Our target was Stage V sporulation protein G from Bacillota: MQISEVRLKKRDGDDKFLASGSITFEGMFVVSGIKVMRAKSGDLFVAYPSWKNSDGEYKDVCFPMTKALREDINMQVLSKYEEL

The starting binder was an antibody Fv: VH: QVQLQQSGPRLVRPSQTLSLTCAISGDSIDDYTEAWSWIRQSPSRGLEWLGRTLYRREWVNDYAVSVKSRITVNPDTSRNQFTLQLNSVTPEDTALYYCARMDTKFELASGYFDYWGQGTLVTVSS VL: QSALTQPASVSGSPGQSITISCTGTSSDILYEAAFSWYQQHPDKAPKVLLYEGDDRASGVSSRFSGSKSGNTASLTISGLQAEDQADYHCSSVNFDQDVVFGGGTKLTVL

Backbone model:
């Protein structure tokens, strides 16, 4: 599954939430609401969309099911962030 | 350096509320890459995740289906601690109770428990 | 009944390798990459060994390794030592995204 586009918008005024945006797969499927975040270690990572269900519980909406895909997403999204 | 210190009563009567506290040192309870859970252990059921509290722009609680109607997990940011309240207990709630930190940096579904409290054996008996 | 099935016990001699399996059904387990493993010595809290199937937690010996195939995760302990005698628990998430644990495996080092 190939990433065809990454779109990010930088956020000002927050040292933990650095950017938000979307990932498009194969020009056909877009995941919006992804975030670039800073961990306590200082490392950057990509956070995936979640929602609060009717019981008030926090559930993942979508996420990579393999390490290979997560690493590819991290590489491309964080590379795009550095261009901003 | 992260340490979780548990406290609370060890004997609770049936139909009452089991209440435990987990105090956190070396970390902040409102860190957005983490969640704070209660897990119990009994010979008949092994390890059983009960629920968690986590901060994501607001405090959110997730509870295991088996206890959802009776459980509350409350954060207390001023004391850097979180509590378990389990209502209407029966002898089947007798167990060793643990609090634990859950690393959720990527997503909740890949989280794991990297720091555990010392455990509190709670007996539910008349 | 646990949503994750582990053997109740395994044994091995010092220096040998042993493997502990953890199997869920596709109707119970959300995704295979979310498996984690915990070691528990008597009267102690569990301690994380592996997360995301095969990543070792900080300070965990390289003698501990993980693998996964489909809905089955495996923990392998090579160069078995007496201090490895403990209970081992696997964990994952179900379709409700609740955390679930296996029934545990008692490892005896003979």
């Amino acid at each position: 599954m190939q990433i065809s586009e990454v779109r990010l918008k930088k956020r000002d005024g927050d040292d933990k939430f650095l950017a938000s945006g979307s990932i498009t797969f194969e020009g056909m499927f877009v995941v919006s609401g992804i975030k670039v975040m800073r961990a306590k270690s200082g490392d950057l990572f990509v956070a995936y969309p979640s929602w609060k269900n009717s019981d008030g519980e926090y559930k993942d909406v979508c996420f990579p099911m393999t390490k290979a895909l997560r690493e590819d997403i991290n590489m491309q999204v964080l590379s795009k962030y550095e261009e901003l | 350096q992260v340490q979780l210190q548990q406290s609370g009563p060890r004997l609770v009567r049936p139909s009452q509320t089991l209440s435990l506290t987990c105090a956190i040192s070396g970390d902040s309870i409102d860190d957005y890459t983490e969640a704070w859970s209660w897990i119990r252990q009994s010979p008949s059921r092994g390890l059983e995740w009960l629920g968690r509290t986590l901060y994501r722009r607001e405090w959110v609680n997730d509870y295991a289906v088996s206890v959802k109607s009776r459980i509350t997990v409350n954060p207390d940011t001023s004391r850097n601690q979180f509590t378990l309240q389990l209502n209407s207990v029966t002898p089947e709630d007798t167990a060793l109770y643990y609090c634990a930190r859950m690393d959720t940096k990527f997503e909740l579904a890949s989280g794991y428990f990297d720091y555990w409290g010392q455990g509190t054996l709670v007996t539910v008996s008349s | 009944q646990s949503a994750l099935t582990q053997p109740a016990s395994v044994s091995g001699s010092p220096g040998q390798s042993i493997t502990i399996s953890c199997t869920g059904t596709s109707s119970d387990i959300l995704y295979e990459a979310a498996f984690s493993w915990y070691q528990q010595h008597p009267d102690k809290a569990p301690k994380v060994l592996l997360y995301e199937g095969d990543d070792r937690a900080s300070g965990v010996s390289s003698r501990f390794s993980g693998s996964k195939s489909g809905n089955t995760a495996s923990l392998t302990i090579s160069g078995l030592q007496a201090e490895d005698q403990a209970d081992y628990h696997c964990s994952s998430v179900n379709f409700d995204q609740d955390v679930v644990f296996g029934g545990g495996t008692k490892l005896t080092v003979l």

The site spanned strands, loops and part of a helix. It offered hydrophobic side chains, including Phe17, Met37, Phe45, Tyr58 and Phe63, among charged ones such as Lys40, Glu57, Lys59, Lys67 and Arg70.

All structures and binding effects here were computed, not measured. HC and LC mark the antibody's heavy and light chain residues, and unmarked residues are the target's. Numbering is sequential along each chain. Each candidate was built from and compared with the best design so far, the reference.

## Candidate 1: HC position 56

HC Arg56→Val scored level with the reference. Both side chains rested against target Tyr58, so this contact apparently needed neither arginine's length nor its charge. We kept the arginine.

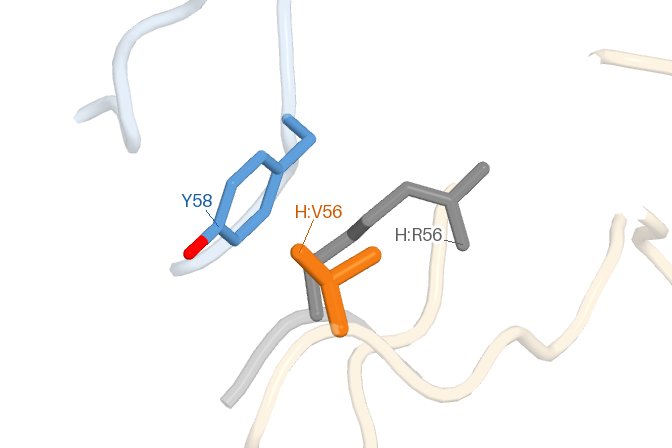
HC Arg56→Val beside target Tyr58, with the old side chain gray, the new one orange and target residues blue, as in every close-up. Here and below, any dashes link polar atoms that lie close in one sampled model; the text follows the consensus of the predictions, so the two can differ.

## Candidate 2: HC position 32

For HC Tyr32→Asn, the predicted effect was neutral. Tyrosine had lain against target Lys16 and Met37 and hydrogen-bonded to the backbone of Lys16 and Arg38. Asparagine only grazed them. The contacts did not explain why that loss cost so little, and tyrosine stayed.

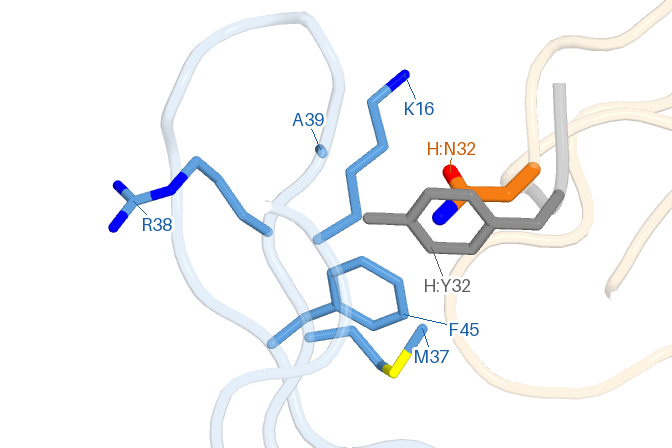
HC Tyr32→Asn with target Lys16, Met37, Arg38, Ala39 and Phe45.

## Candidate 3: HC position 105

HC Lys105→Leu left the modelled interaction about as strong as before. Leucine met target Phe45 as lysine had, while HC Ala109 lost touch with Phe63. Lysine's hydrocarbon stem may already have supplied enough nonpolar surface. The reference stood.

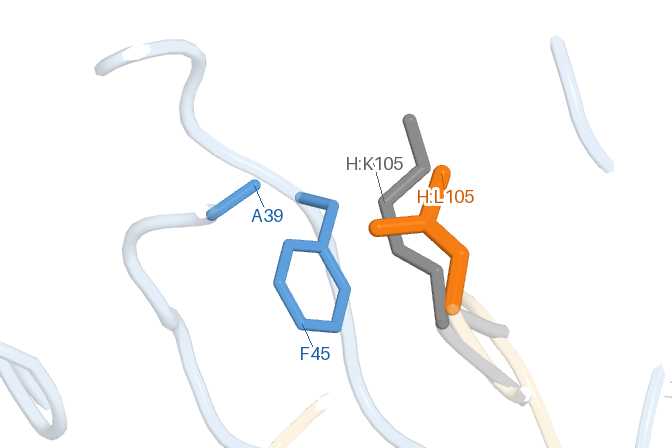
HC Lys105→Leu near target Ala39 and Phe45.

## Candidate 4: LC positions 54 and 97

LC Asp54→Gln/LC Gln97→Tyr was predicted to weaken binding and was dropped. The aspartate had formed a salt bridge with target Lys67, while LC Gln97 had touched Lys59 and hydrogen-bonded to the Asp60 backbone. The candidate could not be placed reliably on the target, so its new contacts were unknown, and neither replacement could be blamed alone.

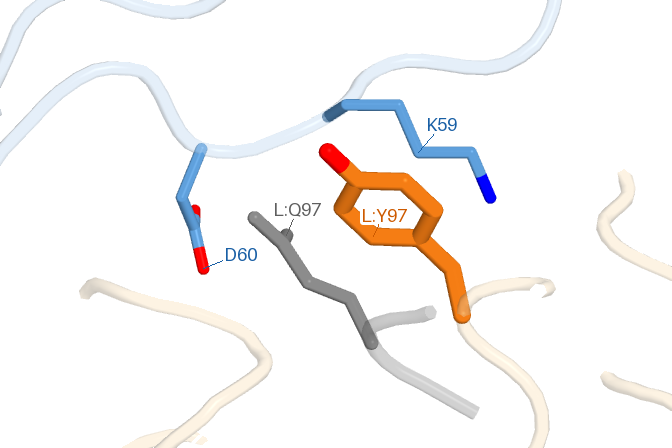
LC Gln97→Tyr with target Lys59 and Asp60.

## Candidate 5: HC position 34

With HC Glu34→Asp, predicted binding hardly moved. The shorter acid preserved the salt bridge to target Lys40, suggesting that either length could reach. Elsewhere, LC Asp98 gained a bridge to Lys59. We stayed with glutamate.

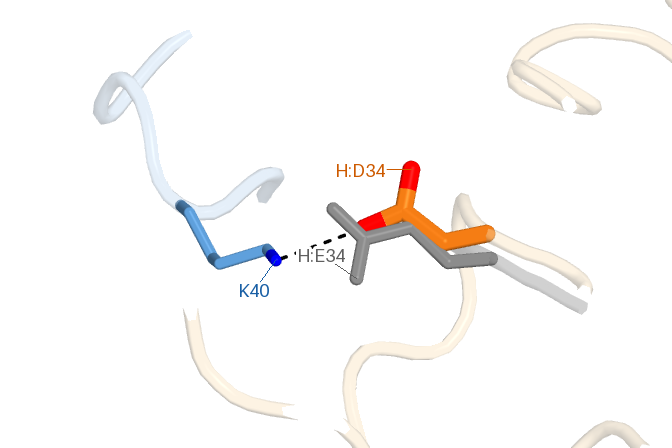
HC Glu34→Asp beside target Lys40.

## Candidate 6: LC position 98

LC Asp98→Lys was predicted to strengthen binding and became the reference. Aspartate had only brushed target Lys59. Lysine formed a salt bridge with Glu57, although it sat near the like charge of Lys59, and HC Asp62 gained a bridge to Lys59.

The new charge pairs apparently outweighed both that repulsion and the loss of backbone-mediated hydrogen bonds from HC Asp62 to Tyr58, HC Tyr63 to Glu57 and HC Ala109 to Asp60.

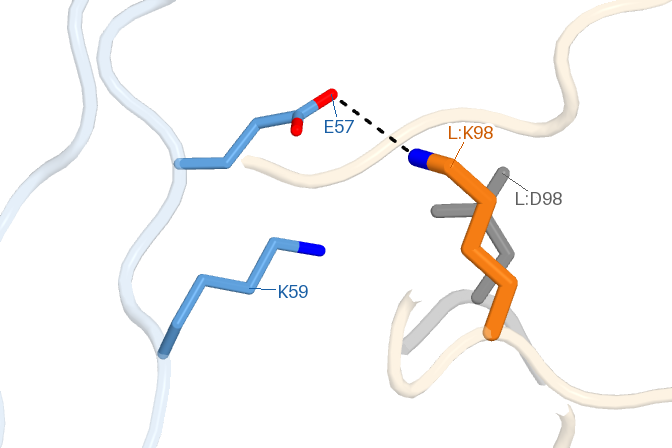
LC Asp98→Lys with target Glu57 and Lys59.

## Candidate 7: HC position 108

HC Leu108→Ile scored on a par with the new reference. The isomer retained the contact with target Tyr58 and the backbone hydrogen bond to Asp60. It also leaned on Asp60, while LC Glu32 met Thr66 and LC Ala33 met Lys67. These extra contacts brought no evident benefit, so leucine remained.

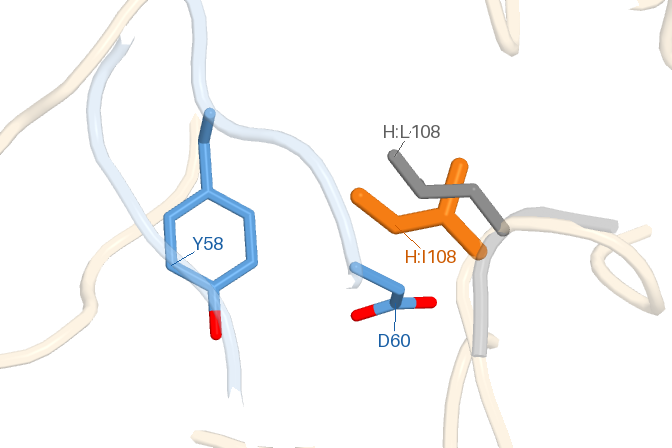
HC Leu108→Ile near target Tyr58 and Asp60.

## Candidate 8: HC position 34 and LC position 55

With HC Glu34→Asp/LC Asp55→Glu, the modelled interaction got weaker, and we left the pair behind. The acids kept their respective bridges to target Lys40 and Lys67, and HC Ala109 regained its hydrogen bond to Asp60. However, the longer LC Glu55 now lay against Lys67, and LC Asp54 lost its bridge to that lysine.

One acid may have displaced its neighbour. The HC replacement had been neutral on the earlier reference, which cast suspicion on the LC one, though that was never tested alone.

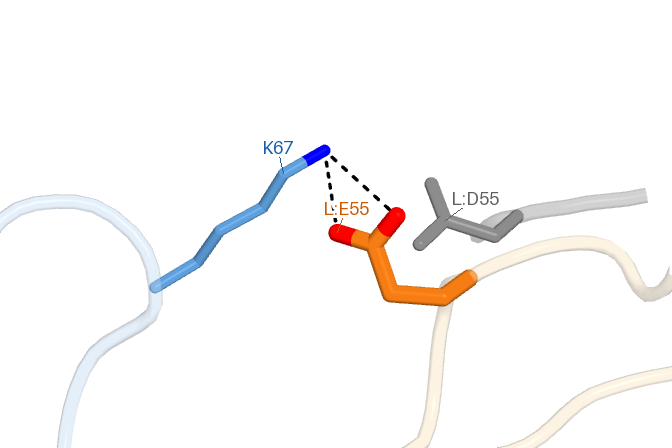
LC Asp55→Glu beside target Lys67.

## Candidate 9: HC position 107

HC Glu107→Ser had no appreciable predicted effect. Glutamate had touched target Phe63 and formed a salt bridge with Arg70, whereas serine only skimmed Asp60. Perhaps the bridge was dispensable because LC Glu52 also paired with Arg70. The reference was unchanged.

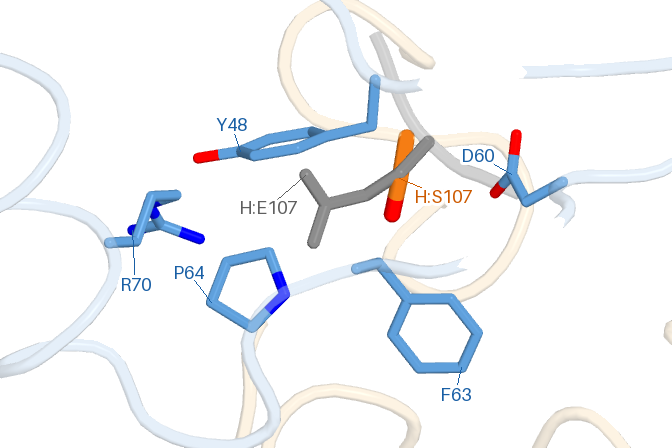
HC Glu107→Ser with target Tyr48, Asp60, Phe63, Pro64 and Arg70.

## Candidate 10: HC position 57

The predicted effect of HC Arg57→Phe was positive, and we carried it forward. Arginine had found no lasting partner on the target. Phenylalanine settled against Phe17, Lys35 and Met37. An aromatic ring, a lysine stem and a methionine all offer nonpolar surface, so the gain plausibly came from covering this patch.

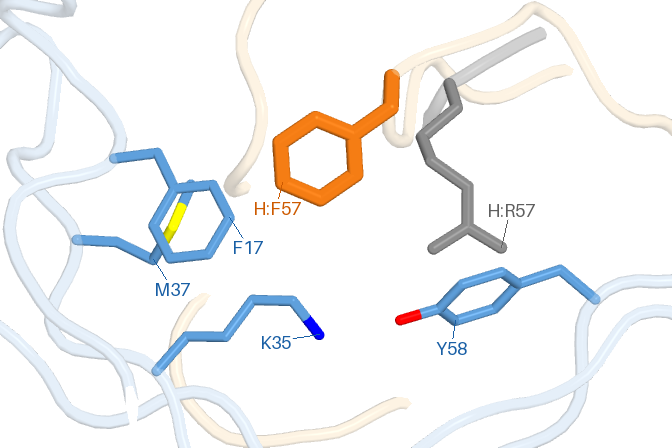
HC Arg57→Phe with target Phe17, Lys35, Met37 and Tyr58.

## Candidate 11: LC position 52

LC Glu52→Val scored below the reference and was set aside. Glutamate had bridged to target Arg70 and held Lys67 through packing and a backbone hydrogen bond. Valine made no consistent contact. LC Asp54 also lost its bridge to Lys67, and HC Phe57 its contact with Lys35.

Added HC contacts with Tyr58 and Asp60 did not compensate. A short nonpolar side chain seemed poorly suited to this positively charged stretch of helix.

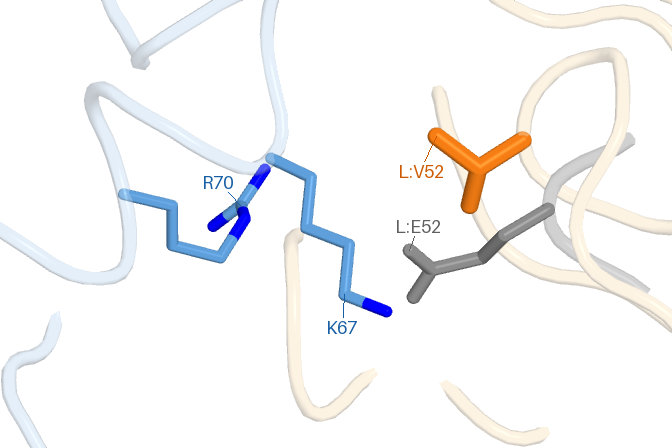
LC Glu52→Val near target Lys67 and Arg70.

## Candidate 12: HC position 106

HC Phe106→Asp was predicted to impair binding, so phenylalanine stayed. The ring had rested on target Arg70. Aspartate, rather than pairing with that arginine, lay against Phe45 and Ala47. Giving up the Arg70 contact and placing a charge among nonpolar groups probably accounted for the cost.

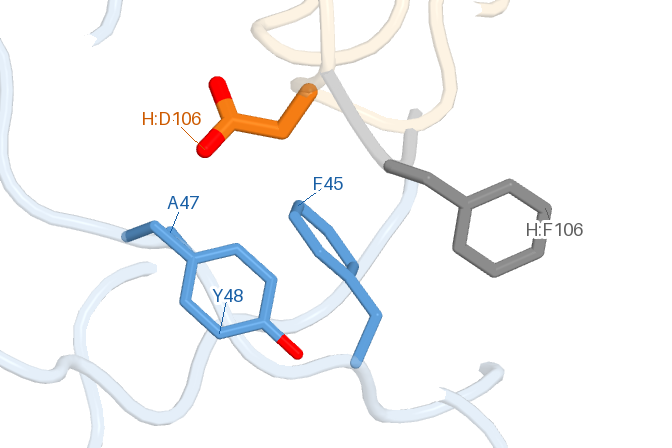
HC Phe106→Asp with target Phe45, Ala47 and Tyr48, the old binder overlaid on the new pose.

## Candidate 13: HC position 31

HC Asp31→Lys scored far below the reference and was discarded. Both residues touched target Lys40, and HC Ser110 even gained a hydrogen bond to Arg70, so the contacts alone did not explain the fall. Charge offered a likely reason: Lys40 faced a cluster of HC acids, and reversing one would turn attraction into repulsion.

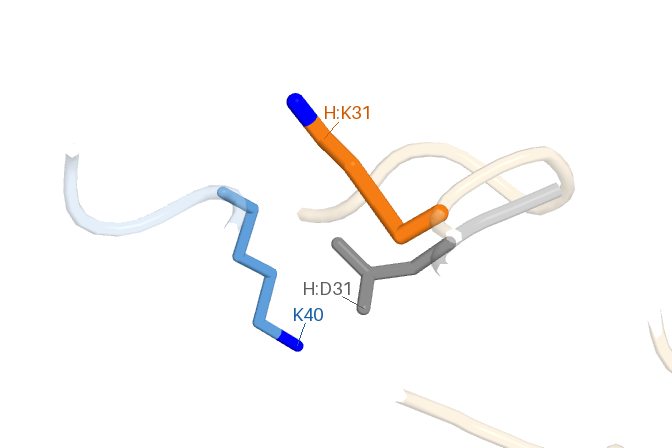
HC Asp31→Lys beside target Lys40.

## Candidate 14: HC position 106

After HC Phe106→Gln, modelled binding was essentially unchanged. Glutamine kept the contact with target Arg70, added one with Phe45, and hydrogen-bonded to Asn74 and the Val46 backbone. HC Asp31 also bridged to Lys40. A ring therefore seemed optional, since a neutral side chain reaching Arg70 served as well. We retained phenylalanine.

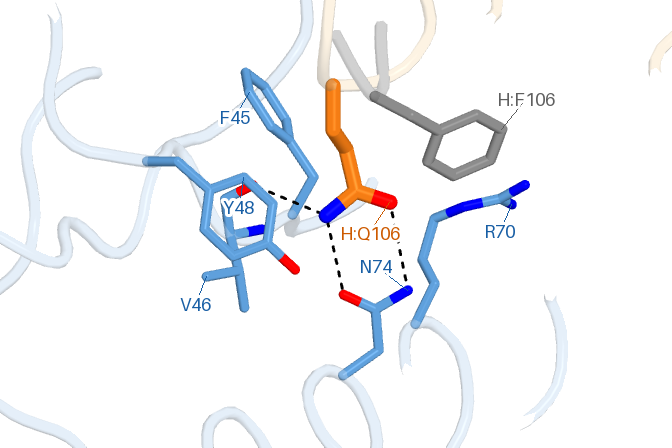
HC Phe106→Gln with target Phe45, Val46, Tyr48, Arg70 and Asn74.

## Candidate 15: HC position 60 and LC position 30

HC Val60→Ala/LC Leu30→Gly was predicted to improve binding and became the reference. Alanine kept valine's contact with target Tyr58 and added Lys52. Glycine gave up leucine's contact with Phe63 and only grazed Met65.

Elsewhere, HC Leu54 met Tyr58, HC Trp59 made a backbone hydrogen bond to Lys52, and HC Asp31 bridged to Lys40. Smaller side chains may have let the second HC binding loop settle closer, but neither replacement was tested separately.

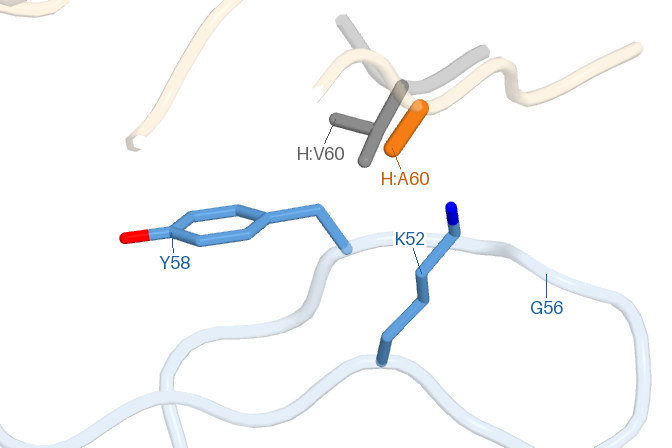
HC Val60→Ala with target Lys52, Gly56 and Tyr58.

## The resulting design

Candidate 15 was the best overall and scored far above the start. It carried HC Arg57→Phe/HC Val60→Ala/LC Leu30→Gly/LC Asp98→Lys.

Its sequence was: VH: QVQLQQSGPRLVRPSQTLSLTCAISGDSIDDYTEAWSWIRQSPSRGLEWLGRTLYRFEWANDYAVSVKSRITVNPDTSRNQFTLQLNSVTPEDTALYYCARMDTKFELASGYFDYWGQGTLVTVSS VL: QSALTQPASVSGSPGQSITISCTGTSSDIGYEAAFSWYQQHPDKAPKVLLYEGDDRASGVSSRFSGSKSGNTASLTISGLQAEDQADYHCSSVNFDQKVVFGGGTKLTVL

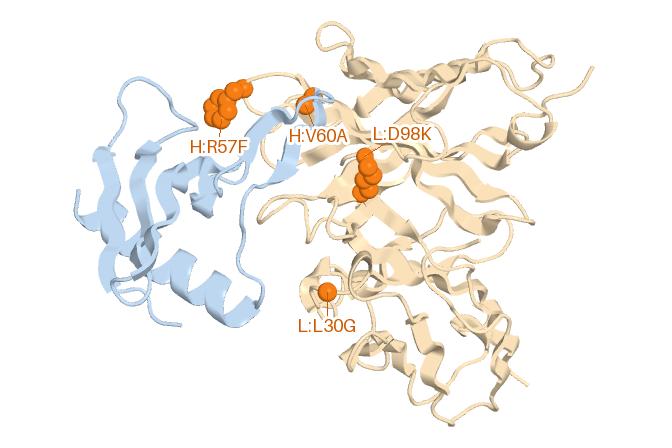
The whole final complex, with the target pale blue, the binder pale orange and side chains differing from the start as orange spheres.

So what did this target want? The predictions favored matching its charges locally: acids at HC 31 and 34 around target Lys40, acids at LC 52, 54 and 55 facing Lys67 and Arg70, and lysine at LC 98 beside Glu57. They also favored phenylalanine at HC 57 on the Phe17 and Met37 patch and, as a pair, small residues at HC 60 and LC 30.

HC 32, 56, 105, 107 and 108 tolerated the replacements tried, and HC 106 accepted phenylalanine or glutamine. The predictions argued against aspartate at HC 106, valine at LC 52, the paired replacements involving LC 54 or 55 and, most strongly, a positive charge at HC 31 facing target Lys40.